Q: What surface does the binder cover on this target, a DUF6998 domain-containing protein from Mycobacteriales?
Target: MHTLNRYRGTGPTGRDAPETRDRDTVTNPGYDPSTRSTPQLLQEWAAIMRELRHRDVVRTNNNPVGDIAEAIVHEYYGGERGGFSQAGWDIRSPEGHRIQVKGMRLTPTTKSRNLSPIRDSDYDFVVVVIFNEDFHVIEALRMSRNTVEEQFSHRAYVNGRIISVTAALRQHPGVEIVDLVPAYHRLHS
Starting binder: MFRSVEELYEYLVEQVARLTGRTRRQAAETILKYLNDQAAEGGKSPREIAEAYVEEFMMEVEDEQREQITEAVARNLPALMAEIARRLQ

Backbone model:
Amino acid sequence: MHTLNRYRGTGPTGRDAPETRDRDTVTNPGYDPSTRSTPQLLQEWAAIMRELRHRDVVRTNNNPVGDIAEAIVHEYYGGERGGFSQAGWDIRSPEGHRIQVKGMRLTPTTKSRNLSPIRDSDYDFVVVVIFNEDFHVIEALRMSRNTVEEQFSHRAYVNGRIISVTAALRQHPGVEIVDLVPAYHRLHS
Amino acid sequence: MFRSVEELYEYLVEQVARLTGRTRRQAAETILKYLNDQAAEGGKSPREIAEAYVEEFMMEVEDEQREQITEAVARNLPALMAEIARRLQ
Repeated sequence: MHTLNRYRGTGPTGRDAPETRDRDTVTNPGYDPSTRSTPQLLQEWAAIMRELRHRDVVRTNNNPVGDIAEAIVHEYYGGERGGFSQAGWDIRSPEGHRIQVKGMRLTPTTKSRNLSPIRDSDYDFVVVVIFNEDFHVIEALRMSRNTVEEQFSHRAYVNGRIISVTAALRQHPGVEIVDLVPAYHRLHS
Repeated sequence: MFRSVEELYEYLVEQVARLTGRTRRQAAETILKYLNDQAAEGGKSPREIAEAYVEEFMMEVEDEQREQITEAVARNLPALMAEIARRLQ
């Protein structure tokens, strides 16, 4: 991700990013949430969510993890995104593959590794996007419908199959690591 | 926090109906069956049953809210099951 994109045929300036003793740069004093009132934080949160919706990265006003995962996977594969109630798949690639997208945000207190249910077989493969607390992409897994159905039984209570993102799943030969970090950084570029 | 068992019921049924794609009545039946099955296994406290419920149905809910739901279900488990049964009749 450290590709310089502003070369114009001039020689280097001695380094790609400025290093400075400016304390404003080191401490970044322009934003400190602990100094904001609760109403200020709520207003700032709303403004951020409106901008993310404007960028078509988020489609809801609530927990955006799934929407962000879909935006990244769409950036990676191209094609079209499904509608709100599209069953089975979230993205149809230019090659015609039907892609189910699942997202998970891991915080220090996160205990569950279960994703939301997949309720039918109307997809070709699933991509799981895993975020840290700050919404950086830390991992992405791809597996075919056959792998999902082989590894995860249909569960009657939830009316679907639940992928559990465990160490064993990561080691399964049908599960492929996908590098989505470049696509994440290209959102709204 | 929930202010009543009825409010908790409405929340849980709505969440499970959305999660499963079932009707609200089917969701209520699903919840009651699940809670009964967990209790029938024996050796589980109301807290342990509530934790199992949240793990099964609340994967789309933020972790802080999951804890609030766990506490509400655990604290109200007999009353919640009775309320669901009453509404299904």

A: The helical binder covers mostly loops: one stretch includes the target's Asn114 to Arg119, another its Arg155 to Asn159. The structures are computed, and so is every effect on binding; none is measured.

Q: The first variant is K33L+E55S+E62D. The binder's Lys33 rests on the target's Tyr157, Glu55 hydrogen-bonds to Ser112 and Asn114, and Glu62 forms a salt bridge with Arg105. Is it expected to keep, gain or lose binding?

A: It is likely to lose binding, and no reliable pose emerges. Shorter side chains may fall short of their polar partners, but no single swap can be blamed.

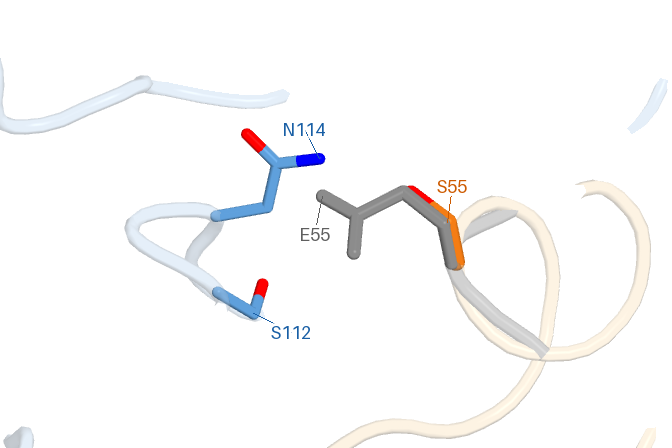
E55S near the target's Ser112 and Asn114, with the variant overlaid on the earlier pose (old side chain gray, new orange, target residues blue). Each close-up shows one of several predicted models, with close polar atoms joined by dashes; a bond that most other predictions lack is treated as absent in the text.

Q: The binder's loop residue Arg22 hydrogen-bonds to the backbone of Ala156 and Tyr157 and leans on Asn159. Should I prioritize R22K?

A: No, predicted binding falls, and the binder's placement becomes uncertain. Lysine keeps the charge, so arginine's flat, hydrogen-bonding tip probably matters more.

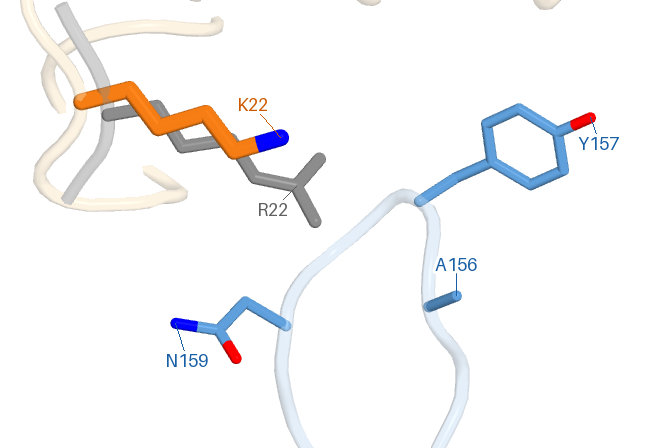
R22K beside the target's Ala156, Tyr157 and Asn159.

Q: Tyr34, in the binder's second helix, packs against the target's Tyr157. Does Y34Q impair binding?

A: No, modelled binding is about the same, and the baseline, the best design so far, stays. Glutamine still lies against Tyr157, suggesting that a ring is not essential. The pose shifts, though, with the binder's Leu19 trading Pro117 for Ile162.

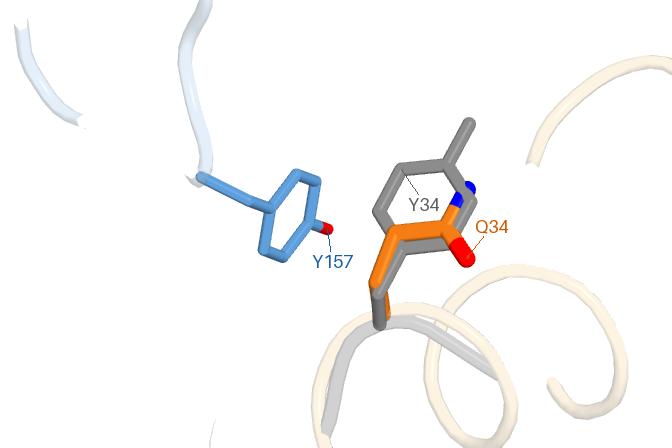
Y34Q at the target's Tyr157, with the old binder overlaid on the new pose.

Q: Leu19, in the binder's first helix, touches Pro117 and Val158, and its backbone hydrogen-bonds to Arg119. Does L19V improve on the baseline?

A: Yes, predicted binding improves, and L19V is carried forward. Valine keeps Pro117 and the backbone bond but lets go of Val158. A smaller side chain may let the helix settle better, although the contacts show no clear cause.

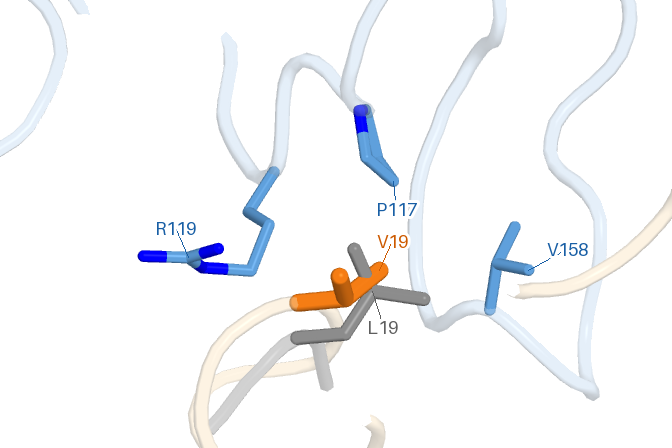
L19V with the target's Pro117, Arg119 and Val158.

Q: The binder's loop residue Met59 now lies against Leu115, Ser116 and Ile162. What is expected of M59F?

A: It is likely to gain binding, and it joins the baseline. Phenylalanine keeps those neighbours and adds Asn114 and Pro117. Its rigid ring probably covers this partly hydrophobic patch more fully than a flexible methionine.

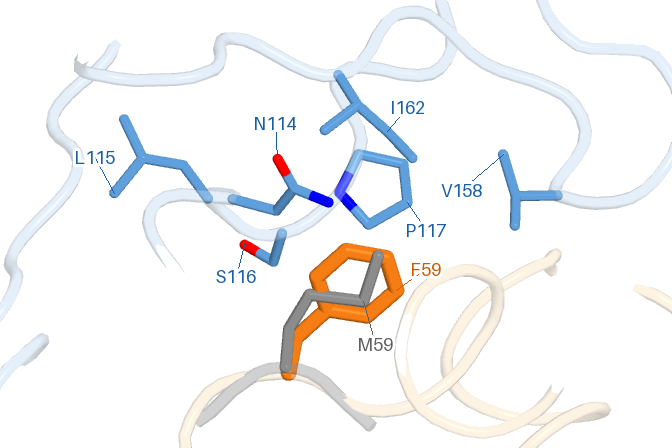
M59F among the target's Asn114 to Pro117, Val158 and Ile162.

Q: In this baseline, the binder's Glu60 hydrogen-bonds to the target's Asn63. Is E60D worth prioritizing?

A: Not particularly; computed binding hardly changes, and Glu60 stays. The shorter aspartate only grazes Asn63, Gly103 and Met104, so that hydrogen bond seems to contribute little.

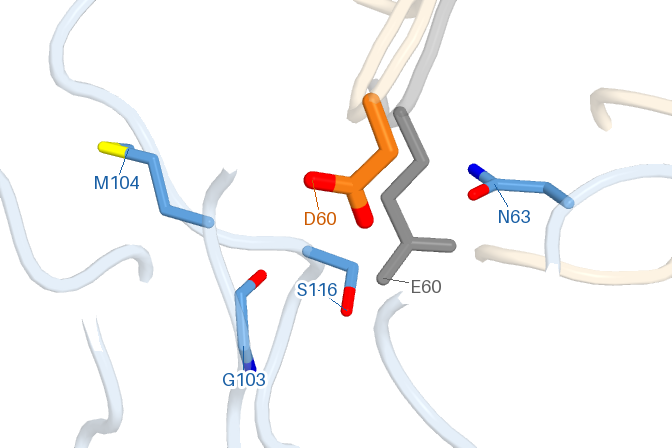
E60D near the target's Asn63, Gly103, Met104 and Ser116.

Q: The binder's Arg22 still bonds to the backbone of Ala156 and Tyr157. Does R22I impair binding?

A: Yes, predicted binding is severely impaired. Isoleucine makes no lasting contact with the target, presumably because it is short and has no side-chain donor to offer that backbone.

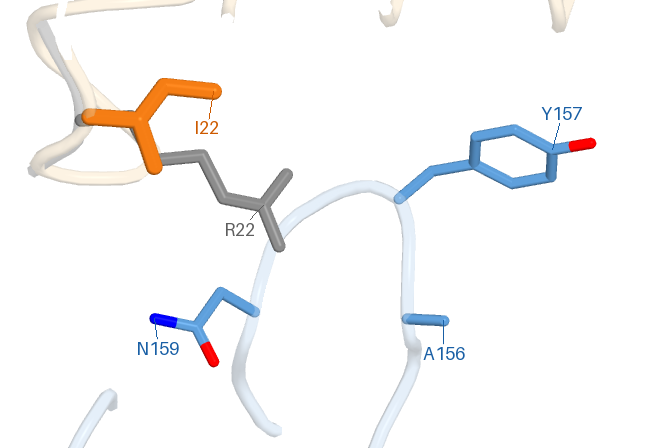
R22I beside the target's Ala156, Tyr157 and Asn159.

Q: Glu55, in the binder's third helix, now hydrogen-bonds to Asn114 through both backbone and side chain. Does E55D improve on the baseline?

A: No, the two are predicted to be on a par, so Glu55 remains. Aspartate merely brushes Asn114, which suggests those bonds are dispensable.

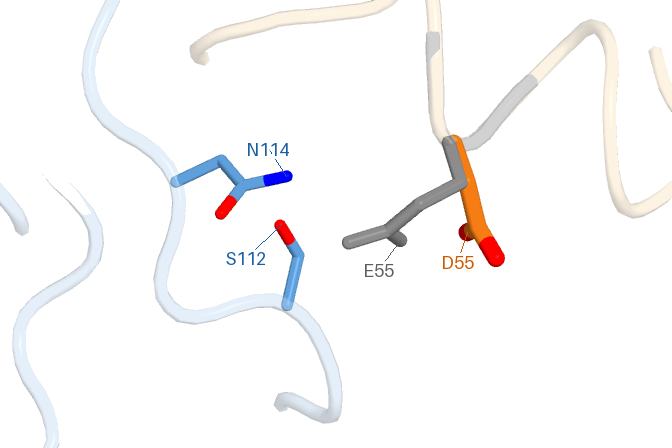
E55D near the target's Ser112 and Asn114.

Q: Thr20, in the binder's first helix, sits against Val158 and makes a backbone hydrogen bond to Asn159. Would T20D keep, gain or lose binding?

A: It is likely to lose a great deal, and no dependable pose is found. Pressing a charged carboxylate against the hydrophobic Val158 probably costs too much lost hydration.

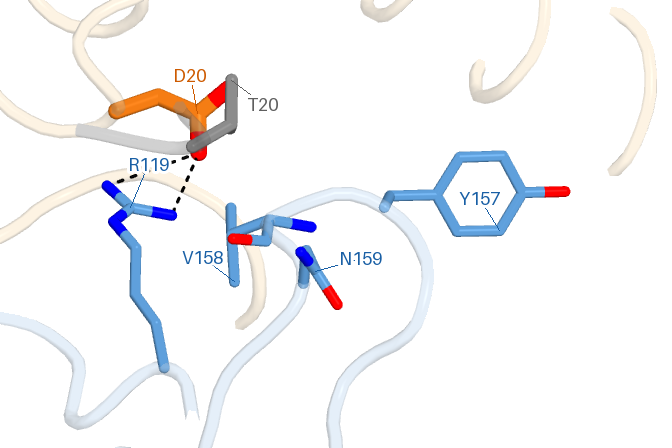
T20D with the target's Arg119, Tyr157, Val158 and Asn159.

Q: The binder's Phe59 spans Asn114 to Pro117 and Ile162. Should F59W be a priority?

A: No, expected binding falls sharply, and the model cannot place the binder with confidence. The patch that accepts phenylalanine may have no room for tryptophan's double ring.

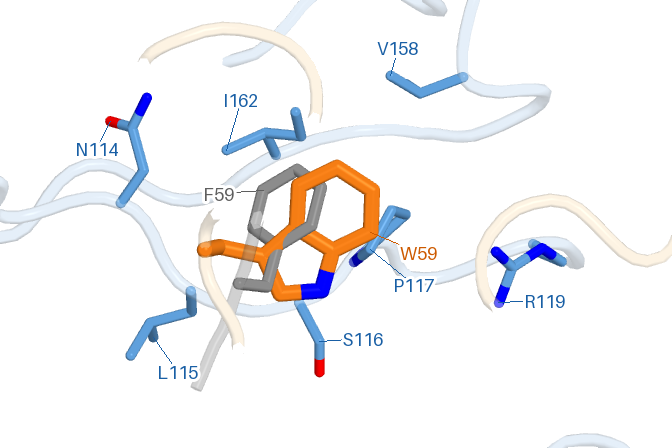
F59W among the target's Asn114 to Pro117, Arg119, Val158 and Ile162.

Q: Does T20S, at the binder's threonine that meets Val158 and Asn159, impair binding?

A: No, predicted binding is left intact, and the baseline keeps threonine. Serine preserves both the packing and the backbone bond. Given the aspartate result, being small and uncharged seems to matter more than having a methyl group.

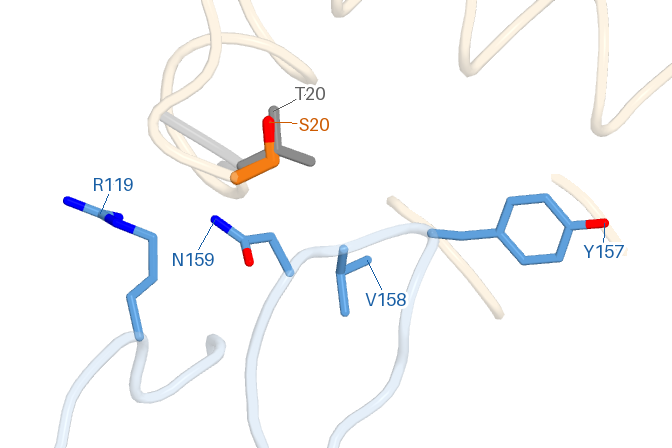
T20S with the target's Arg119, Tyr157, Val158 and Asn159.

Q: The binder's Asp37 hydrogen-bonds to Tyr157, Phe59 covers the patch around Leu115, and Arg66 grazes Ser112. Does D37M+F59L+R66K beat the baseline?

A: No, modelled binding declines steeply, with no trustworthy pose. Methionine cannot replace aspartate's hydrogen bond well, and leucine offers less surface than phenylalanine. Either could matter, but the swaps cannot be separated here.

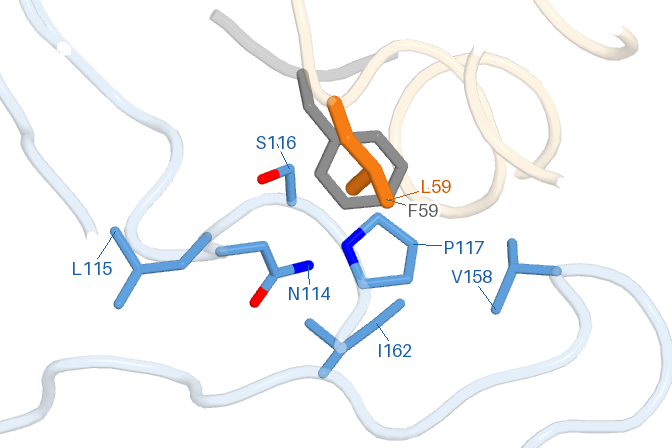
F59L among the target's Asn114 to Pro117, Val158 and Ile162, with the variant overlaid on the earlier pose.

Q: Glu56, in the binder's third helix, forms a salt bridge with Arg155 and packs against Tyr157 and Val158. Is E56M expected to keep, gain or lose binding?

A: It is likely to gain binding, and it enters the baseline. The salt bridge goes, while the packing on Tyr157 and Val158 remains. A nonpolar chain probably suits those neighbours well enough to outweigh the lost charge pair.

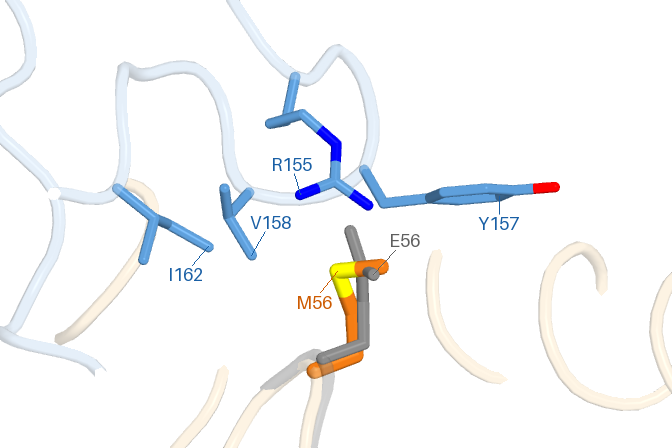
E56M with the target's Arg155, Tyr157, Val158 and Ile162.

Q: The binder's Arg22 bonds to the backbone of Ala156 and Tyr157, while its Gln38 and Met81 make no persistent target contact. Should I prioritize R22Y+Q38I+M81K?

A: Yes, predicted binding rises, and all three are carried forward. Tyr22 bonds to the Ala156 backbone and rests on Asn159, and the binder's Thr30 gains a bond to the Tyr157 backbone. Like arginine, tyrosine offers a flat group and a donor, which may suit this spot. Ile38 and Lys81 stay off the target but could act indirectly, so no one swap earns the credit.

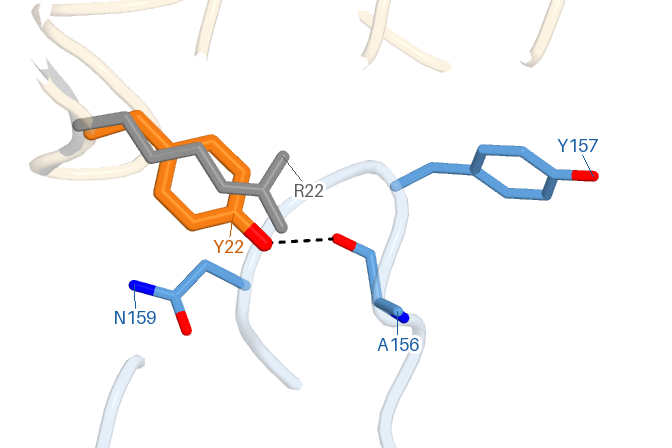
R22Y beside the target's Ala156, Tyr157 and Asn159.

Q: Arg66, in the binder's fourth helix, only skims Ser112. Does R66I impair binding?

A: No, computed binding holds about level, and Arg66 stays. Isoleucine has no consistent target contact, so little seems to depend on this position.

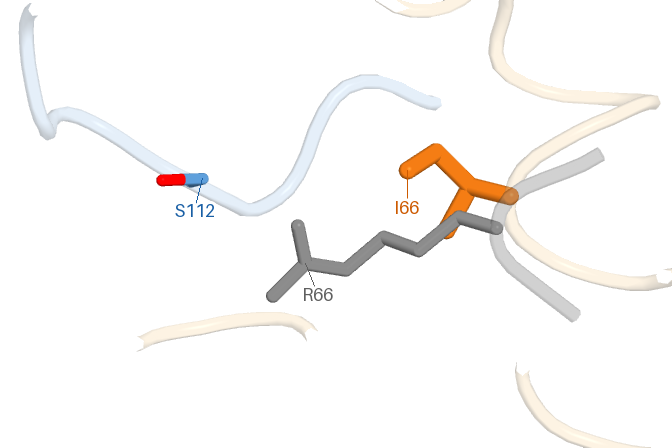
R66I near the target's Ser112.

Q: The binder's Tyr34 still rests on Tyr157. Is Y34I better than the baseline?

A: No, predicted binding declines drastically. Isoleucine scarcely reaches Tyr157, and the binder's Thr30, Lys33 and Asp37 lose their contacts with it too. Glutamine was tolerated in an earlier baseline, so the trouble may be isoleucine's short, branched shape more than the missing ring.

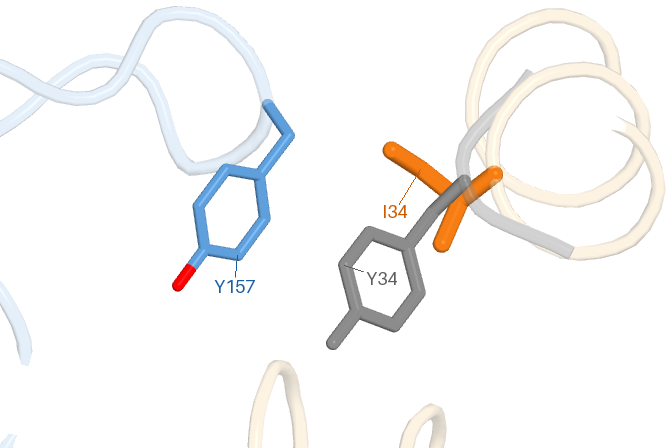
Y34I at the target's Tyr157.

Q: Asp63, in the binder's fourth helix, now touches and hydrogen-bonds to Thr109. Which way is D63F expected to move binding?

A: It is likely to lose binding. Phenylalanine lies against Thr109 and Lys111 but cannot make the hydrogen bond. The binder's Thr30 and Lys33 also lose Tyr157, hinting that the bulky ring nudges the whole binder.

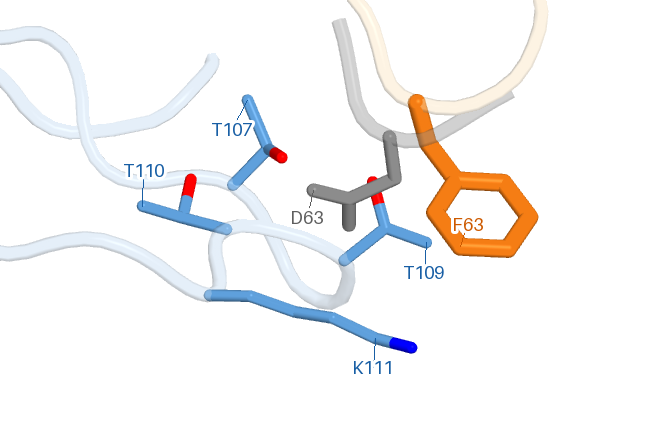
D63F with the target's Thr107, Thr109, Thr110 and Lys111.

Q: The binder's Val19 now has only glancing contact with Pro117 and Arg119. Does V19T deserve priority?

A: No particular reason; predicted binding is essentially unchanged, and valine stays. Similarly shaped threonine touches the same residues just as lightly, so compactness may count for more than hydrophobicity.

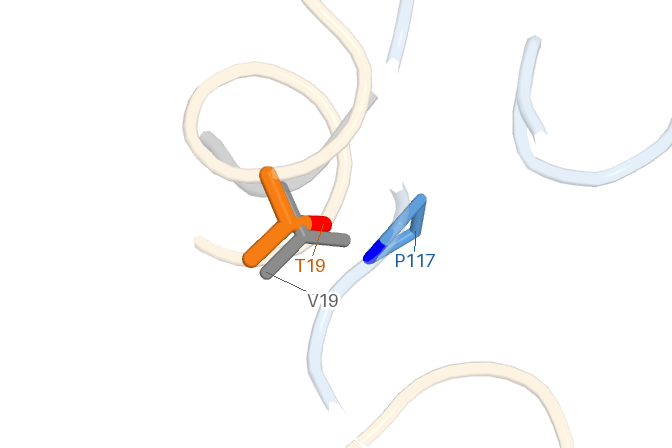
V19T near the target's Pro117.

Q: Which design is best overall?

A: The one carrying L19V+R22Y+Q38I+E56M+M59F+M81K. It is predicted to bind far better than the start, with a confidently modelled interface.
Final binder: MFRSVEELYEYLVEQVARVTGYTRRQAAETILKYLNDIAAEGGKSPREIAEAYVEMFMFEVEDEQREQITEAVARNLPALKAEIARRLQ

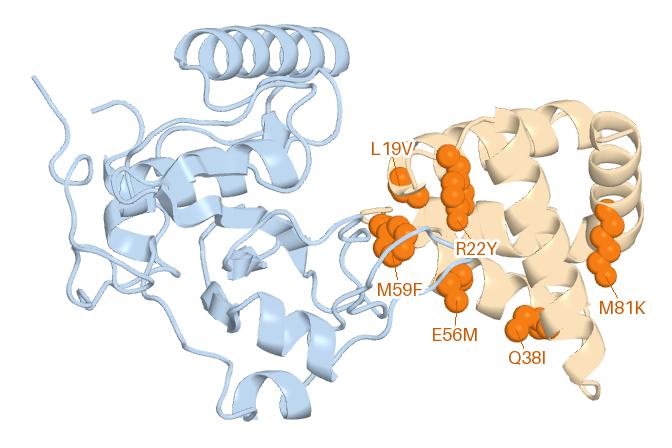
The final complex, with the target pale blue, the binder pale orange and side chains that differ from the start as orange spheres.

Q: What does this target want from a binder?

A: The predictions favor a close fit around the target's Tyr157 and Val158. The binder supplies it with Thr30, Lys33, Tyr34, Asp37, Met56 and Phe57. Position 34 seems to need reach, as tyrosine or glutamine provides, and 56 does better with methionine than with glutamate. Position 20 suits a small neutral side chain, and 22 a flat hydrogen-bond donor for the Ala156 backbone, namely arginine or, alongside its companion swaps, tyrosine.

On the patch around the target's Leu115, Pro117 and Ile162, the predictions favor phenylalanine at binder position 59, with a compact residue at 19. The binder's Glu62 pairs with Arg105 and its Asp63 with Thr109, while positions 55, 60 and 66 tolerate the single swaps tried. The choices to avoid are aspartate at 20, lysine or isoleucine at 22, isoleucine at 34, tryptophan at 59 and phenylalanine at 63.